Student: The target is a KTSC domain-containing protein from Flavobacterium sp.: MKIFYTLLLLFLISNNSYSQNNCDQLPYSFSSYNEALKLVGNAKFSFVDYLNTSKSTVIQGAKYYSCDNKSGFMIIGVNNQRYIHQGVPINVWNNFKTAGSFGSFYNIYIKNNYQLSLK

The starting binder is a nanobody: DVQLVESGGGSVQAGGSLRLSCAASGKLSRIFAMGWFRQAPGKEREGVAAGIAYYDITYYADSVKGRFTVSLDNAENTVYLQMNSLKPEDTALYYCAAVERPGWRYLKPEVYDYWGQGTQVTVSS

Co-folded model of the target and the binder:
Amino acid sequence: MKIFYTLLLLFLISNNSYSQNNCDQLPYSFSSYNEALKLVGNAKFSFVDYLNTSKSTVIQGAKYYSCDNKSGFMIIGVNNQRYIHQGVPINVWNNFKTAGSFGSFYNIYIKNNYQLSLK
Amino acid sequence: DVQLVESGGGSVQAGGSLRLSCAASGKLSRIFAMGWFRQAPGKEREGVAAGIAYYDITYYADSVKGRFTVSLDNAENTVYLQMNSLKPEDTALYYCAAVERPGWRYLKPEVYDYWGQGTQVTVSS
């Protein structure tokens, strides 16, 4: 009798570990930068990517979070401060990863173009 | 004040084609995205297609993929919807929408700040 229950448990355990995303539950605007950092940083996204910034003294890591592989949030470290951007097109993120200067690319193409919307 | 004006709606037989256009005018800064929504009688307004300005990134509802094409003329702040292989279930009031800030999930109406008054599309069997 115990053998039949063990086989049923194995079938149940194998289901649906990665089928749910909660990035669809994020608000479309935020009350503060700290709220946005916490909510985005803790939400589940279908696509998460990293920029290795070991060659930069100014840019101290960047992480991209997308629900659809088309646009997303970016959390970036700049001079020991964390910043969050929204609505960053995936093309901009991919070009950022291959930039010759992460600092220059950020300042020209991201910093003032993809600012978080606050309420 | 931003105004959106749709045009190109009308009546066609099933299998036909229509091209919608929508221009944004007025006090504008930068358009980040434009899109098309539709509402049939007794149904919720739904996203149809949208495009991110300047990056050739588009979104489509599953029900219109392969039949509809959205395109943006960024210089004219104008969005187009080419609708091919039209079906009776495509019958709806079609709305243009635009947003002047970076957003996400551009097939959701909550993303958009500005809306047109709509243009009727009727597809007869």
């Amino acid at each position: 009798m115990k053998i039949f229950y063990t086989l049923l448990l194995l079938f149940l355990i194998s289901n649906n570990s990665y089928s749910q995303n909660n990035c669809d539950q994020l608000p479309y605007s935020f009350s503060s930068y700290n709220e946005a950092l916490k909510l985005v940083g803790n939400a589940k996204f279908s696509f998460v990517d990293y920029l290795n910034t070991s060659k930069s003294t100014v840019i101290q890591g960047a992480k991209y979070y997308s629900c659809d592989n088309k646009s997303g949030f970016m959390i970036i470290g700049v001079n020991n401060q964390r910043y969050i951007h929204q609505g960053v097109p995936i093309n901009v993120w991919n070009n950022f990863k291959t930039a010759g200067s992460f600092g220059s690319f950020y300042n020209i193409y991201i910093k003032n173009n993809y600012q978080l919307s606050l309420k | 004040d931003v105004q959106l004006v749709e045009s190109g709606g009308g009546s066609v037989q099933a299998g036909g084609s229509l091209r919608l256009s929508c221009a944004a005018s007025g006090k504008l800064s930068r358009i980040f995205a434009m899109g098309w929504f539709r509402q049939a009688p007794g149904k919720e307004r739904e996203g149809v297609a949208a495009g991110i300005a300047y990056y050739d990134i588009t979104y489509y509802a599953d029900s219109v993929k392969g039949r509809f094409t959205v395109s943006l003329d960024n210089a004219e702040n104008t969005v187009y919807l080419q609708m091919n292989s039209l079906k009776p279930e495509d019958t709806a009031l079609y709305y243009c929408a635009a947003v002047e800030r970076p957003g996400w999930r551009y097939l959701k109406p909550e993303v958009y700040d500005y809306w047109g008054q709509g243009t009727q599309v009727t597809v007869s069997s």

Tutor: All the structures and binding effects here are computed, not measured.

Student: Numbering each chain sequentially, is binding impaired by threonine in place of the binder's Arg101 and glycine in place of Arg105?

Tutor: Yes, severely, the predictions say. In the starting design, both sit in the CDR3 loop: Arg101 grazes the target's Ser117, while Arg105 rests against target Asp24 and hydrogen-bonds to its backbone. The variant has no reliable pose. Losing the Asp24 contact may matter, but the two changes cannot be separated.

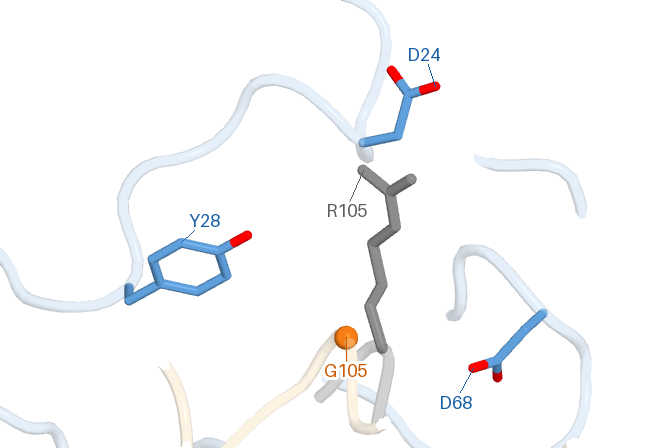
Glycine in place of Arg105 near target Asp24, Tyr28 and Asp68, with the old side chain gray, the new residue orange and the target blue. These views use one predicted model apiece and draw its polar contacts as dashes; the description keeps to bonds found in a majority of the models.

Student: Is the version with threonine in place of Val99 a better binder?

Tutor: Yes, it is predicted to be, and it becomes the template, the best design so far, on which further changes build. Neither residue at this CDR3 position makes steady contact with the target. Elsewhere, target Ser71 trades a hydrogen bond with the binder's Tyr59 for one with the backbone of Gly103. Any benefit is probably indirect, perhaps through loop shape.

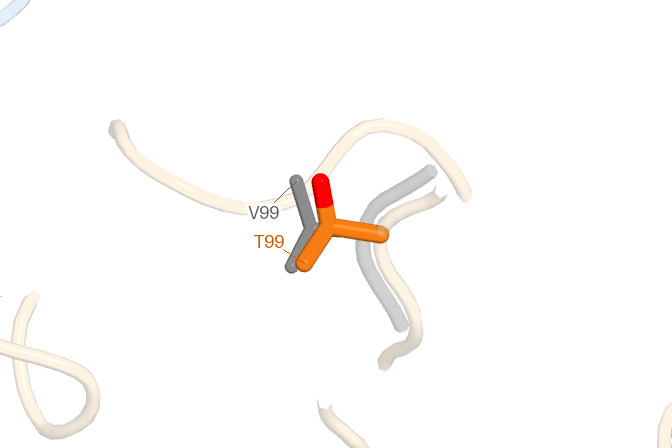
Threonine in place of Val99, with no target residue close enough to draw.

Student: Up, down or flat: binding with threonine in place of Gly103 and isoleucine in place of Arg105?

Tutor: Far down, as modelled. Thr103 keeps the backbone bond to target Ser71. Arg105 hydrogen-bonds to the backbone of target Asp24 and Leu26, which isoleucine's side chain cannot do, and only its packing against target Tyr28 survives. Three other links disappear: the binder's Phe32 packing on Asn113, Tyr59 bonding to Asp68, and Pro102 packing on Gln86. Either change could be responsible.

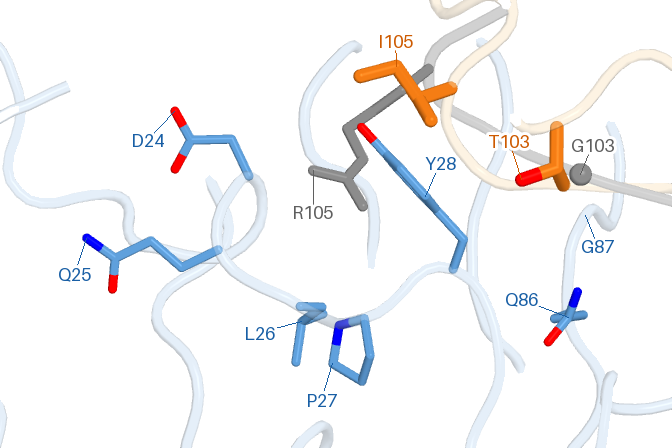
Isoleucine in place of Arg105 and threonine in place of Gly103, with target Asp24, Leu26, Tyr28 and Gln86.

Student: Does serine in place of Pro102, with asparagine in place of Tyr106, improve binding, or is it a liability?

Tutor: The pair is a major predicted liability. In CDR3, Pro102 nestles against the target's Gln86, Gly87 and Tyr114, with a backbone hydrogen bond to Gln86, whereas Tyr106 only brushes target Ser71. No dependable pose emerges for the variant. Proline's more extensive contacts make its loss the likelier cause, though this pair cannot prove that.

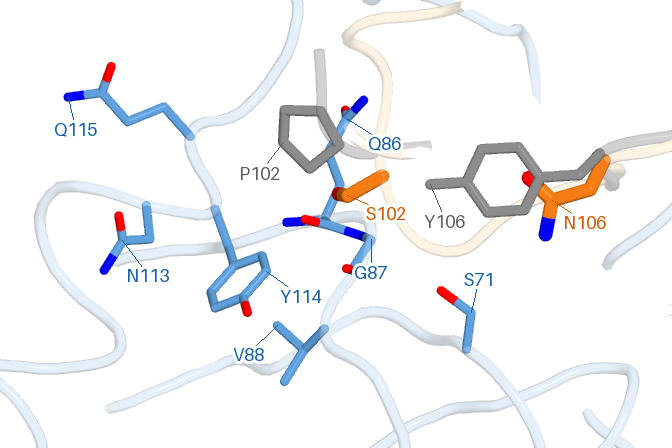
Serine in place of Pro102 and asparagine in place of Tyr106, overlaid on the template's pose near target Ser71, Gln86, Gly87 and Tyr114.

Student: Is binding impaired by histidine in place of Arg101 and threonine in place of Gly103?

Tutor: Yes, heavily, in the model. His101 loses arginine's faint touch on target Ser117, and Thr103 retains the backbone bond to target Ser71. The same three links vanish as in the earlier Thr103 variant. That suggests threonine, which branches close to the backbone, disturbs the loop, although it never appears alone.

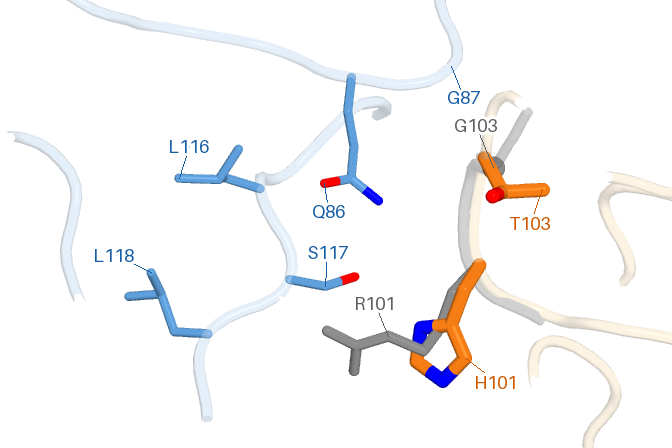
Threonine in place of Gly103 and histidine in place of Arg101, with target Gln86, Gly87 and Ser117.

Student: Does tyrosine in place of Phe32 make a better binder than the template?

Tutor: Yes, by prediction, and it is carried forward. This CDR1 ring lies against the target's Asn113 and Tyr114. Tyrosine preserves that packing and adds a hydrogen bond to the Asn113 backbone, plausibly through its extra hydroxyl. The binder's Tyr59 also gains packing on target Asp68, and Arg105 a hydrogen bond to target Tyr28.

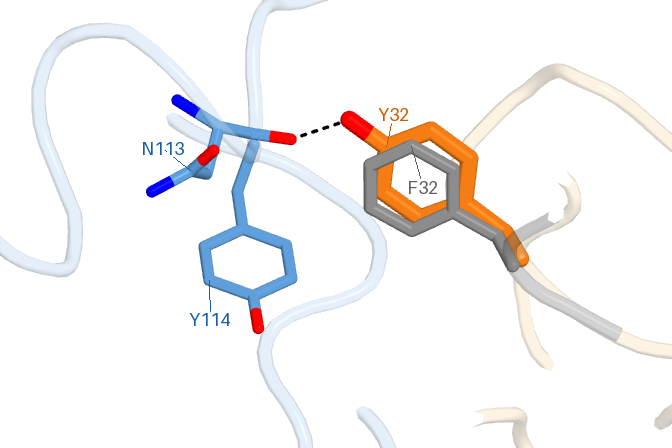
Tyrosine in place of Phe32, beside target Asn113 and Tyr114.

Student: Up, down or flat with methionine in place of Tyr55 and glutamine in place of Gly103?

Tutor: Predicted binding is sharply down. Tyr55, in CDR2, covers the target's Pro89, Asn91 and Val92, but the slimmer methionine reaches only Pro89. Gln103 keeps the backbone bond to target Ser71. The binder's Trp104 shifts from target Pro27 to Leu26, while Tyr59 loses its bond to target Asp68 and Pro102 its packing on target Gln86. Both changes are suspects.

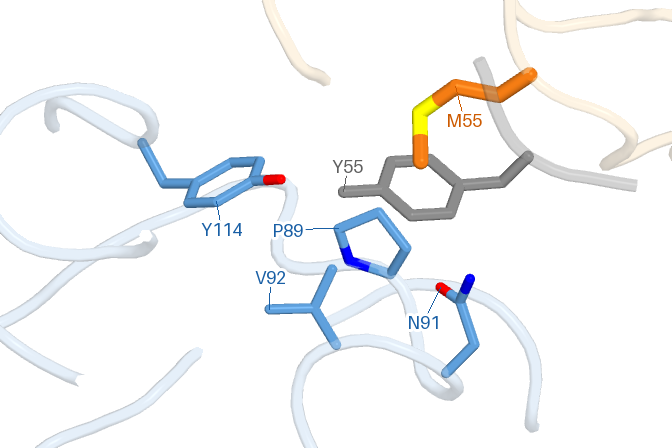
Methionine in place of Tyr55, with target Pro89, Asn91, Val92 and Tyr114.

Student: Is glycine in place of Pro102 an improvement or a liability?

Tutor: A serious liability, computationally. The backbone bond to target Gln86 persists, but the packing on Gln86, Gly87 and Tyr114 goes, as does that of the binder's Ile57 on target Asn91. New contacts from Arg101 to target Ser117 and Trp104 to target Leu26 do not compensate. Proline probably both fills this spot and stiffens the loop, which also fits the serine variant.

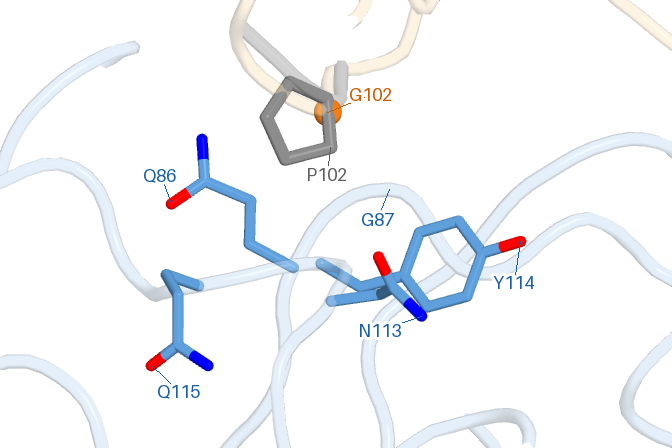
Glycine in place of Pro102, near target Gln86, Gly87 and Tyr114.

Student: Is binding impaired by leucine in place of both Ile57 and Gly103?

Tutor: Not at all; predicted binding is enhanced, and both leucines join the template. In CDR2, Leu57 keeps isoleucine's contacts with target Pro89 and Asn91, and exchanges Lys70 for Ile90. Leu103 holds the backbone bond to target Ser71 and adds packing on target Tyr28. The binder's Ile52 now touches target Lys70, and Arg30 hydrogen-bonds to target Tyr114. So position 103 can take a side chain, and a nonpolar one may suit Tyr28, but neither leucine earns the credit alone.

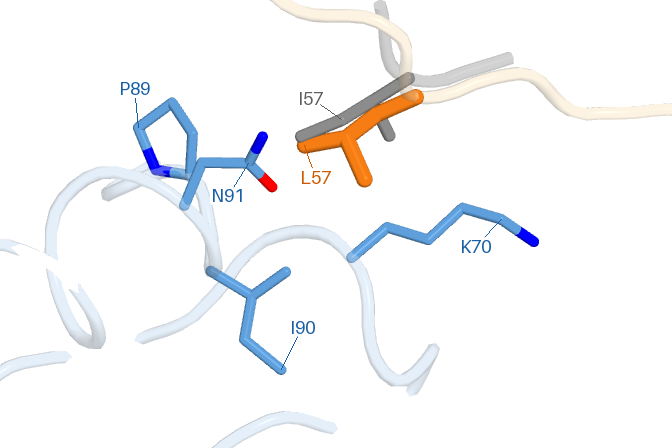
Leucine in place of Ile57, with target Lys70, Pro89, Ile90 and Asn91.

Student: Is the version with serine in place of Tyr32 a better binder?

Tutor: No, it is expected to be poorer. Serine has a hydroxyl but seems too short to reach, and steady contact with target Asn113 and Tyr114 ends. The binder's Arg30 also loses its hydrogen bonds to both, and Pro102 its packing on target Gln86, so the ring may support its neighbors.

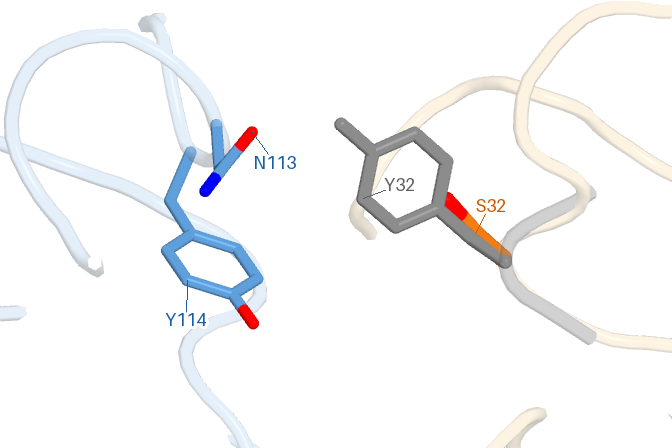
Serine in place of Tyr32, near target Asn113 and Tyr114.

Student: Up, down or flat with tyrosine in place of Glu110?

Tutor: Down, according to the predictions. Glu110, in CDR3, lies against the target's Tyr28. One might imagine two tyrosines stacking, but the new ring makes no lasting target contact. Perhaps the flexible glutamate fits where a bulky ring cannot.

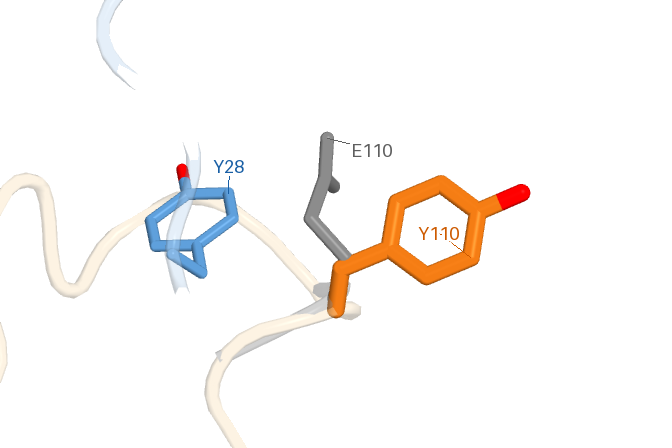
Tyrosine in place of Glu110, near target Tyr28.

Student: Does phenylalanine in place of Tyr32, with proline in place of Arg105, help or hurt?

Tutor: It hurts predicted binding greatly, leaving no trustworthy pose. In this template, Arg105 forms a salt bridge with target Asp24, and touches target Asp68 while hydrogen-bonding to it through the backbone. Proline has neither a charge nor a backbone NH. Phe32 lacks the hydroxyl for bonding to target Asn113, but earlier designs dock with it, so proline is the stronger suspect.

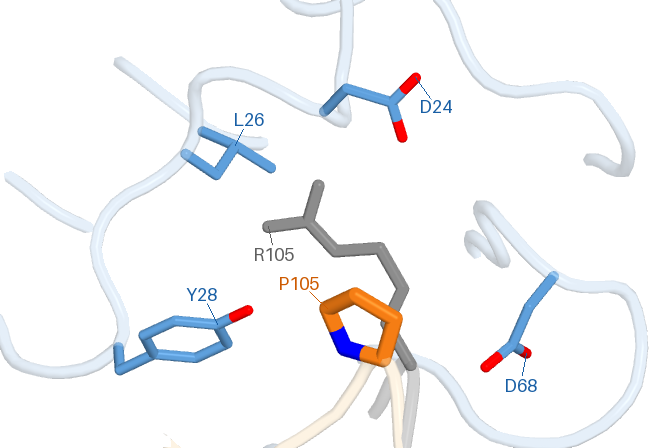
Proline in place of Arg105, overlaid on the template's pose near target Asp24, Leu26, Tyr28 and Asp68.

Student: Is binding impaired by leucine in place of Tyr32 and valine in place of Leu57?

Tutor: Yes, drastically in the model, which cannot place this variant with any certainty. Leucine lacks the ring and hydroxyl that meet target Asn113 and Tyr114, and valine may be too short to span target Pro89, Ile90 and Asn91. Without a pose, these remain guesses.

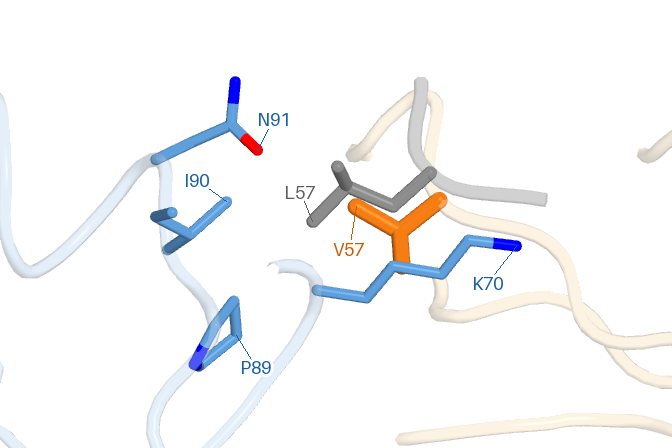
Valine in place of Leu57, with target Lys70, Pro89, Ile90 and Asn91.

Student: Do methionine in place of Tyr32 and tyrosine in place of Thr58 give a better binder?

Tutor: No, a much poorer one, as computed. Met32 touches target Tyr114 but loses Asn113 entirely. Tyr58, in CDR2, retains threonine's backbone bond to target Lys70 and adds no contact. The binder's Arg30 loses its bond to target Tyr114, and Arg105 its salt bridge to target Asp24. This fits a preference for tyrosine at 32, though Tyr58 may contribute.

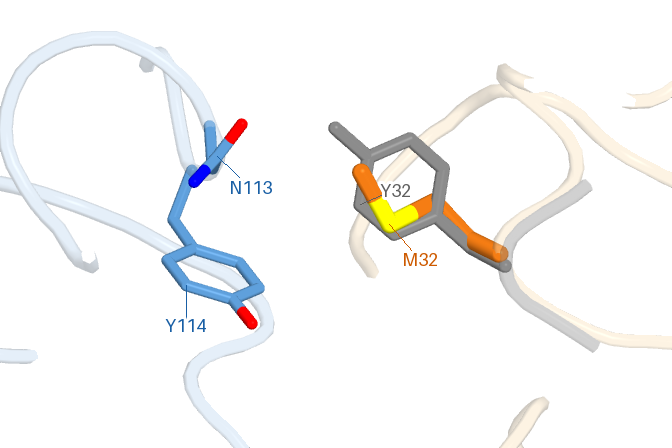
Methionine in place of Tyr32, beside target Asn113 and Tyr114.

Student: Up, down or flat with phenylalanine in place of Tyr59?

Tutor: Down, in the prediction. The CDR2 ring still lies against target Asp68 and Lys70, but without the hydroxyl its hydrogen bond to Asp68 is gone. The binder's Arg105 also loses its backbone bond to that aspartate, and Ile52 its contact with Lys70. The hydroxyl appears to help organize this patch.

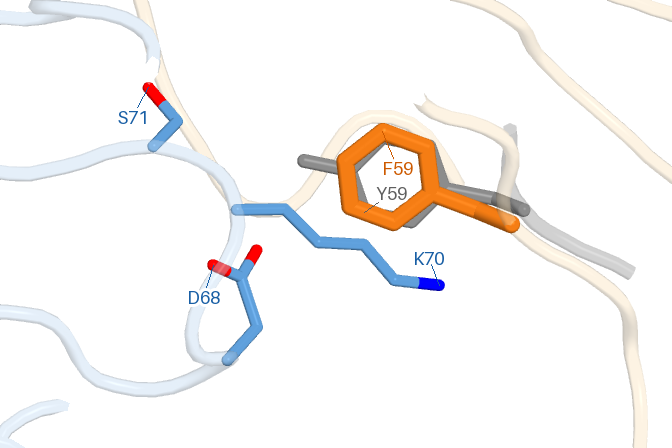
Phenylalanine in place of Tyr59, with target Asp68, Lys70 and Ser71.

Student: Which design is best overall?

Tutor: The one carrying Tyr32, Leu57, Thr99 and Leu103. It is predicted to bind far better than the start, with a confidently modelled interface: DVQLVESGGGSVQAGGSLRLSCAASGKLSRIYAMGWFRQAPGKEREGVAAGIAYYDLTYYADSVKGRFTVSLDNAENTVYLQMNSLKPEDTALYYCAATERPLWRYLKPEVYDYWGQGTQVTVSS

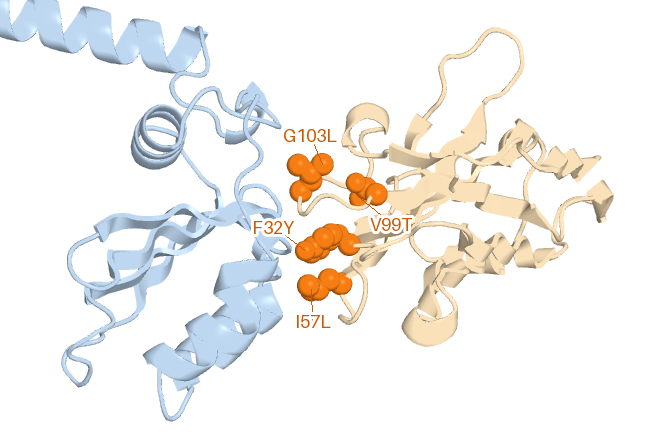
The final complex, with the target pale blue, the binder pale orange and the side chains that differ from the start as orange spheres.

Student: What does this target want from a binder?

Tutor: The predictions favor tyrosines at binder positions 32 and 59, each pairing ring packing with a hydrogen bond, to target Asn113 and Asp68 respectively. They favor proline at 102, against target Gln86, Gly87 and Tyr114, and glutamate over tyrosine at 110, against target Tyr28. Threonine is preferred to valine at 99, apparently indirectly.

Paired changes point less firmly to arginine at 105 for target Asp24, a broad ring at 55 and leucine at 57 around target Pro89, and leucine at 103 by target Tyr28. The binder's Arg30, Ile52, Trp104 and Val111 also make contacts, but are never varied.

The predictions argue against shrinking 32 or 102 and against removing the hydroxyl from 59. More tentatively, they disfavor replacing Arg105 or putting threonine or glutamine at 103.